How do you recognize a surface made mostly of helices, where acidic and basic side chains lie interspersed with aromatic rings? A binder has to cover the nonpolar patches while accommodating the charges around them. That was the problem posed by our target, a putative bacterial nucleotidyltransferase.

The target sequence: MNKQVLDLSSFAKAVKTLKEALAEHAKDKTNLFVRDSVIQRFEYTYELSHKMLKRFLLYSEFSGQDIAEMVFSNIIRTANEKGLLLNNLEKWEEYRKIRNMTSHTYDEIKAKLVVAIVPEFLQEAVFLLEQLQQRSKKL

The starting design, an 82-residue helical minibinder: MPIDESKLTPLERVVLESHREIAAHLEEEMAETEALMAHYKDLDPAEYAAVVKERRQLQDIIEDAQRFSRRFRAYVARRQAQ

This is the structural model for those sequences.
Amino acid sequence: MNKQVLDLSSFAKAVKTLKEALAEHAKDKTNLFVRDSVIQRFEYTYELSHKMLKRFLLYSEFSGQDIAEMVFSNIIRTANEKGLLLNNLEKWEEYRKIRNMTSHTYDEIKAKLVVAIVPEFLQEAVFLLEQLQQRSKKL
Amino acid sequence: MPIDESKLTPLERVVLESHREIAAHLEEEMAETEALMAHYKDLDPAEYAAVVKERRQLQDIIEDAQRFSRRFRAYVARRQAQ
Repeated sequence: MNKQVLDLSSFAKAVKTLKEALAEHAKDKTNLFVRDSVIQRFEYTYELSHKMLKRFLLYSEFSGQDIAEMVFSNIIRTANEKGLLLNNLEKWEEYRKIRNMTSHTYDEIKAKLVVAIVPEFLQEAVFLLEQLQQRSKKL
Repeated sequence: MPIDESKLTPLERVVLESHREIAAHLEEEMAETEALMAHYKDLDPAEYAAVVKERRQLQDIIEDAQRFSRRFRAYVARRQAQ
């Protein structure tokens, strides 16, 4: 595959709408449907953040096949070393664990954990988006 | 269960529009993911496998969104029937 410009438009929109959902939740923390929106947008934004990070590393490294098979911890460590992330592996593992909780068994528990972590994750996602935007201009 | 959209409260309207916006985003992401699967299928087995895994994760998010929408619509329908 020829090297391509990294398309960040979906990730940028996901970060923006997560920020908006969190602001709406702050206005009325008892509205369970606004809280559901925060959860949905966290899951979507997290998925896109990991996808964009992996895509960026693939586009910027000669060993694209090796990056495609890299485990989560190596991707996060590499990204951290390159200055793409605010937080370390321990925090990113926390985001991953919360994202991977099933909604069937722990709906209220998951909702509380997501609401608690989203402000911090949002700061991380904003930082990552800014770093990717700056660096993808050099690709 | 059908709801009367002309009788939504302002907050209910915001929630319904958020559900529609998320569904539209997820539909776009699924289409892109499936296009990438088709692209790599016979070109790059490792990338194909990675994109297949990404599609499974995206499907889980879509199913969550559908559950939230059904719960919201059931709530609105009950309120409107009172």

Nothing was assayed; every structure and every effect on binding came from a model's predictions. All mutations were in the binder, each mutant built on the running best.

## Mutant 1

We begin with E21V and A46G, under which predicted binding held about level. In helix 1, valine gave up a salt bridge to target R41, while position 46, in helix 2, lost only a glancing contact. The bridge seemed dispensable, and the starting design remained the running best.

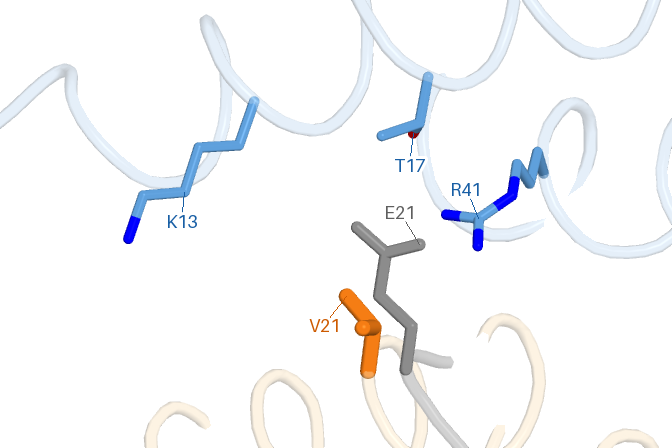
E21V with target K13, T17 and R41; in the close-ups, old side chains are gray, new ones orange and target residues blue. Only one of the repeated predictions is pictured each time, with dashes for its possible hydrogen bonds; the text goes by what most predictions agree on, which may be fewer bonds.

## Mutant 2

The V14R mutation, in helix 1, greatly increased the binder's predicted affinity. Valine had made no lasting contact, whereas arginine formed a salt bridge with target E24. Its length and positive charge presumably recruited an acid that valine could not use. This became the running best.

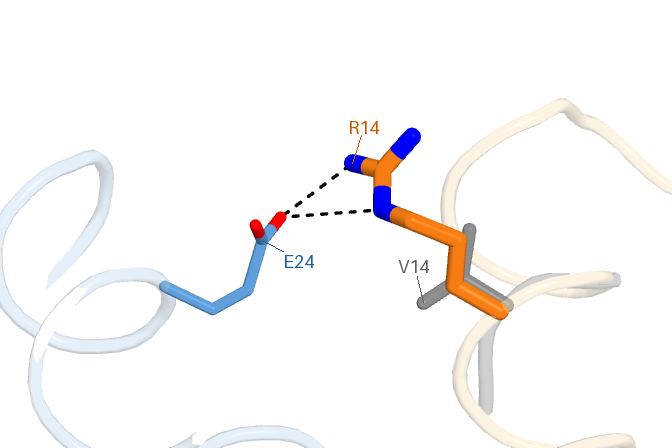
V14R with target E24.

## Mutant 3

Applied together, I22F and H39Y yielded a much tighter binder in the model. Both lay in helix 1. Phenylalanine rested against target Q40, R41 and Y44, as isoleucine had, perhaps filling that space more fully. Tyrosine reached target K3, where histidine had lacked a steady partner. The pose also shifted, so neither mutation could claim the credit alone. Both were carried forward.

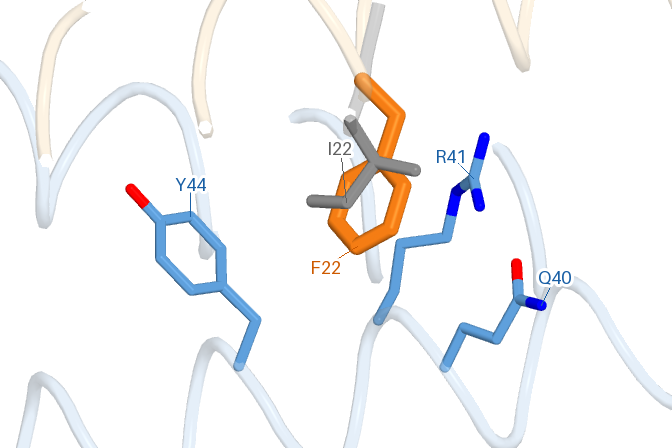
I22F with target Q40, R41 and Y44.

## Mutant 4

For E29K with E54Q, predicted binding worsened sharply. Binder E29, in helix 1, had hydrogen-bonded to target S10, touched Y44 and L48, and paired with K51. Binder E54, in helix 2, had paired with target R55. The mutant could not be placed reliably, plausibly because this basic patch had lost acidic partners and acquired a like charge. It was dropped.

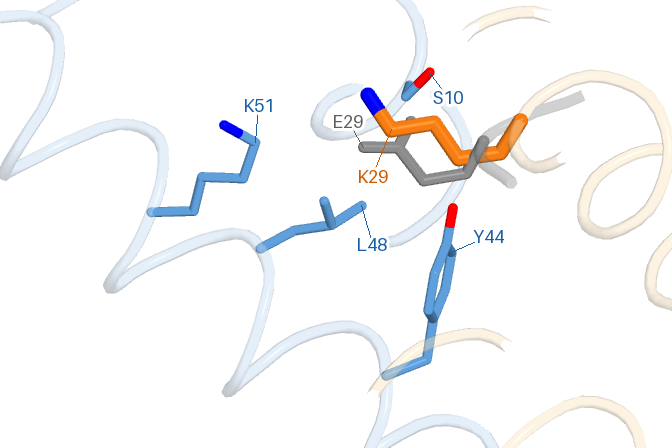
E29K with target S10, Y44, L48 and K51.

## Mutant 5

In helix 2, V51K and E54Y greatly decreased computed affinity. The new lysine put a positive charge near target R55, where valine had made no stable contact. Tyrosine lay against target L48 and K51 but forfeited the salt bridge to R55. Both mutations probably made a poorer electrostatic match, and neither was kept.

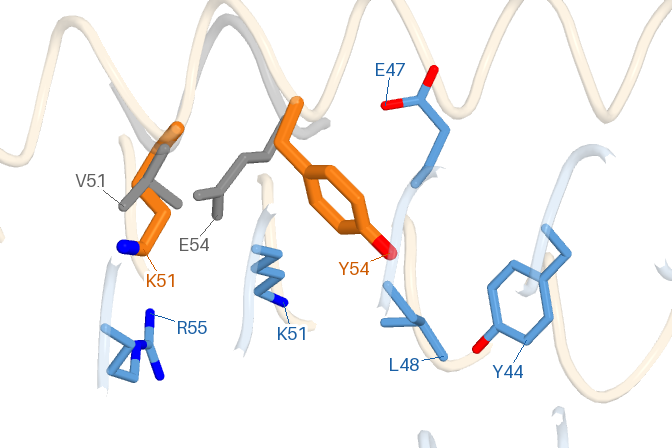
E54Y and V51K with target Y44, E47, L48, K51 and R55.

## Mutant 6

E32H yielded a binder predicted to be roughly equivalent to the running best. This helix 1 glutamate had sat near target D7; histidine removed the like-charge pairing but found no partner. Any repulsion there apparently cost little, and E32 stayed.

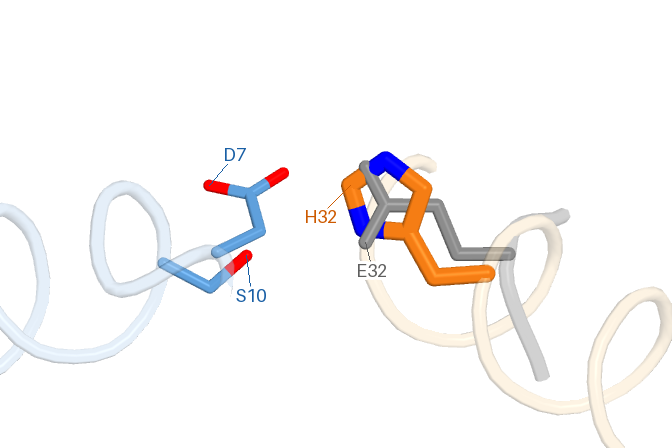
E32H with target D7 and S10.

## Mutant 7

Next came L36E and D64K, and modelled binding improved. In helix 1, position 36 exchanged a contact with target K3 for salt bridges to K51 and R55. In helix 2, an aspartate beside target E43 became a lysine that paired with it and hydrogen-bonded to S103, despite nearby R99. Binder E47 also picked up target R55. Better charge matching likely helped, though the mutations' shares were unresolved. This became the running best.

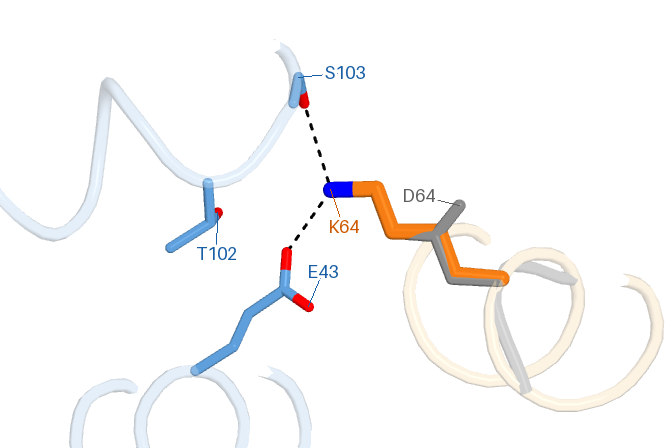
D64K with target E43, T102 and S103.

## Mutant 8

The F22Q and Q57D mutations sharply lowered predicted affinity. Glutamine hydrogen-bonded to target R41 but lost the ring's contacts with Q40 and Y44. In helix 2, the new aspartate brought a like charge to target E47, which the old glutamine had only grazed. Either lost packing or repulsion could have been responsible, and the mutant was set aside.

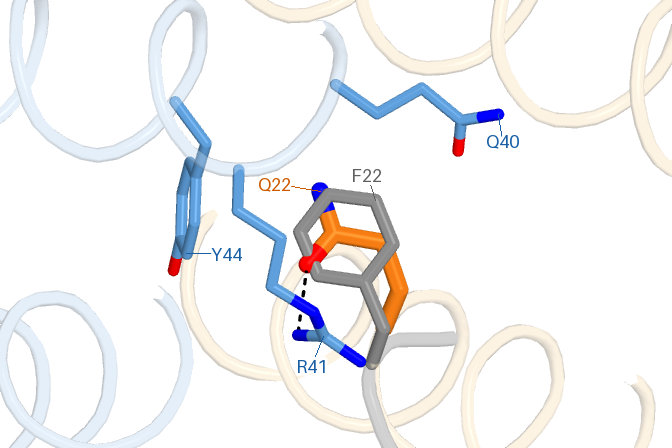
F22Q with target Q40, R41 and Y44.

## Mutant 9

F22Y and A46Y gave a binder computed to hold about as tightly as the running best. Tyrosine 22 preserved the ring's contacts and added a hydrogen bond to the backbone of target Q40. Tyrosine 46 settled against target G64, Q65 and A68. Either ring seemed acceptable at 22, but the extra contacts brought no evident gain, and the running best stood.

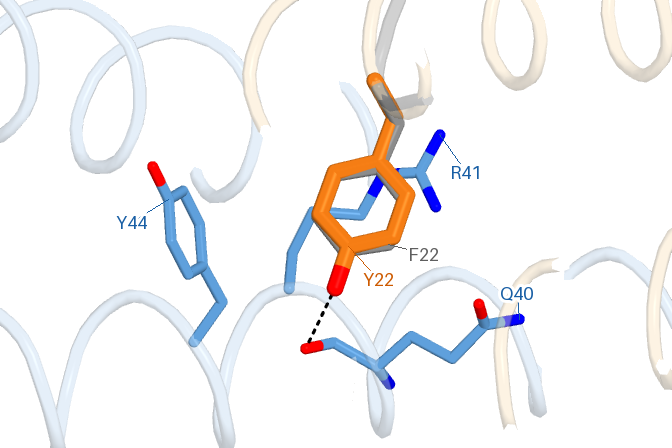
F22Y with target Q40, R41 and Y44.

## Mutant 10

With E36D and A46V, predicted binding again held. The shorter acid kept its salt bridge to target R55 while losing K51, and valine merely brushed target A68. Reaching that lysine from position 36 appeared optional. Neither mutation was adopted.

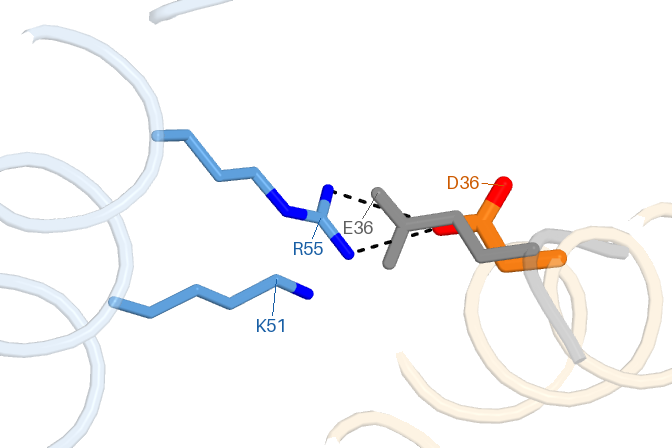
E36D with target K51 and R55.

## Mutant 11

On its own, E29I decreased the binder's modelled affinity. Isoleucine still touched target S10 and Y44, but the hydrogen bond to S10, the salt bridge to K51 and the contact with L48 disappeared. Nonpolar bulk apparently could not replace the carboxylate, so E29 stayed.

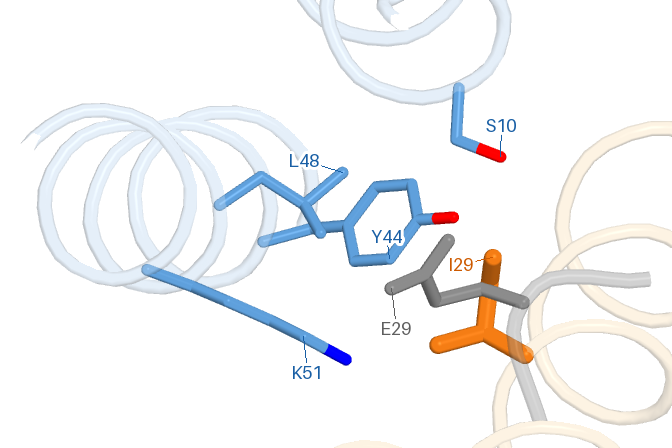
E29I with target S10, Y44, L48 and K51.

## Mutant 12

E36H and F72L yielded a looser binder by prediction. Histidine hydrogen-bonded to target R55 in place of glutamate's salt bridges. Binder E47 and E54 also lost their bridges to R55, although binder E32 took up K51 and R55. In helix 2, leucine still met target F33. The rearranged charges or the smaller side chain at 72 could explain the loss; both mutations were discarded.

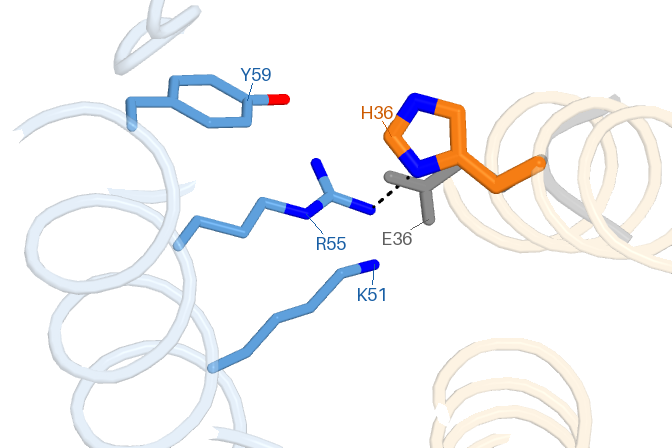
E36H with target K51, R55 and Y59.

## Mutant 13

When F22Q was paired with K64S, computed binding worsened greatly. Serine hydrogen-bonded to target E43 but surrendered the salt bridge and the link to S103. Glutamine this time touched target Q40, R41 and Y44, a reminder that keeping the same neighbors need not mean fitting them as well. Blame could not be divided, and the running best stood.

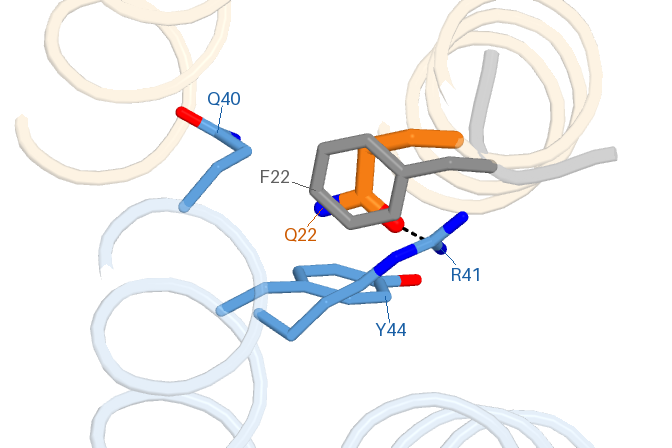
F22Q with target Q40, R41 and Y44.

## Mutant 14

The E47I and K64Q mutations left predicted affinity essentially unaltered. In helix 2, isoleucine traded a salt bridge with target R55 for contacts with L58 and G64. Glutamine scarcely reached target E43. Either the new packing compensated, or the lysine mattered less than its contacts suggested. Neither mutation was retained.

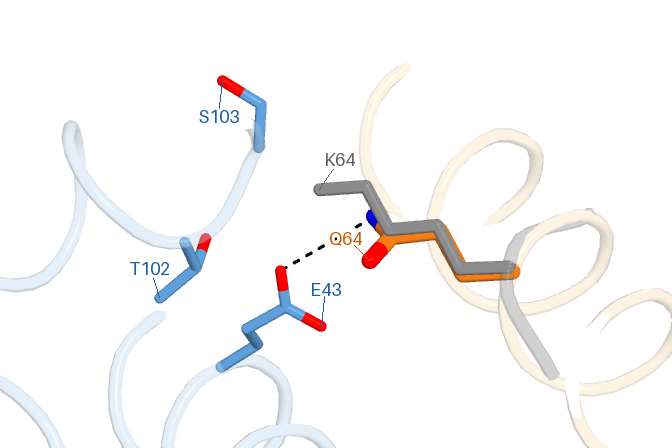
K64Q with target E43, T102 and S103.

## Mutant 15

F22Q, applied with F68Y, produced a looser binder in the model. Glutamine hydrogen-bonded to target R41 but let go of Q40 and Y44. In helix 2, tyrosine stayed against target D36 and Q40 while losing F33. Reduced packing at either position might have been the cause, and the mutant was rejected.

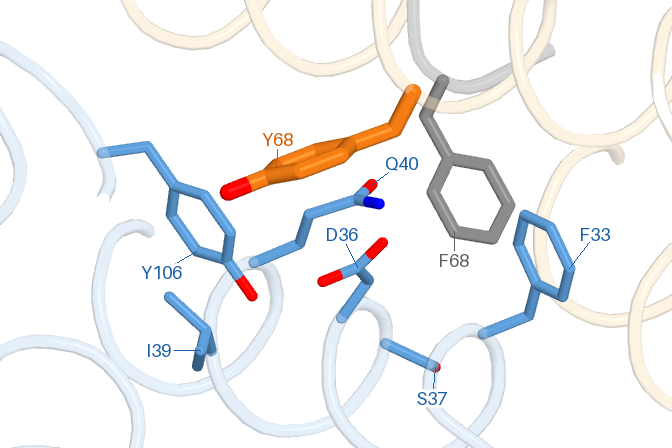
F68Y with target F33, D36, S37, I39, Q40 and Y106.

## Mutant 16

R14V and K64D restored starting residues, and predicted binding worsened sharply. Valine touched target E24 but could not pair with its charge, while aspartate again faced the like charge of target E43. This fit the earlier gains at these positions, and the running best was unchanged.

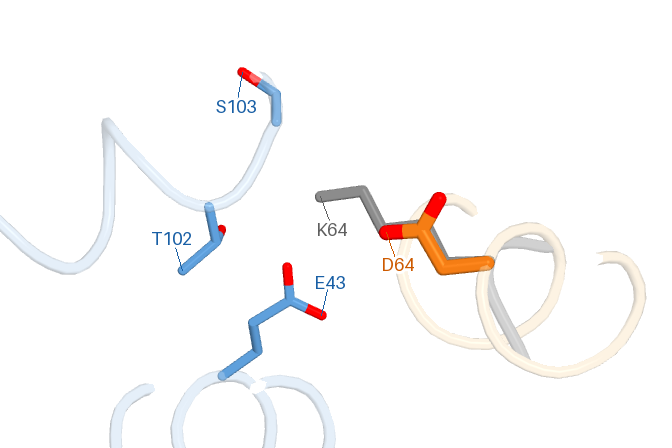
K64D with target E43, T102 and S103.

## The resulting design

The overall best was mutant 7, carrying V14R, I22F, L36E, H39Y and D64K. It was predicted to bind far better than the start, with a confidently modelled interface.

Its sequence: MPIDESKLTPLERRVLESHREFAAHLEEEMAETEAEMAYYKDLDPAEYAAVVKERRQLQDIIEKAQRFSRRFRAYVARRQAQ

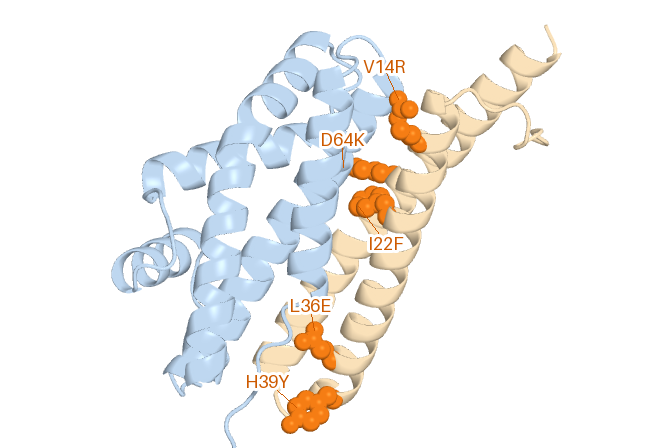
The final complex, with the target pale blue, the binder pale orange and side chains differing from the start as orange spheres.

So what did this target want? The predictions favored an aromatic ring at binder position 22, against target Q40, R41 and Y44. Every mutant with glutamine there fared worse, though it was never tested alone. Binder F68, F72 and Y75 covered target F33, and binder L26 and L58 lay against target Y44.

Around this packing, the predictions favored complementary charge. Single mutations supported arginine at 14, facing target E24, and glutamate at 29, facing target S10 and K51. Paired mutations suggested acids at 36 and 54 for the target's K51 and R55 patch, and lysine at 64 for target E43, although glutamine there was tolerated alongside E47I.

The predictions argued against adding positive charge near target K51 and R55, placing acids beside target E43 or E47, and exchanging the ring at 22 for a polar amide. Binder positions 21, 32 and 46 appeared forgiving.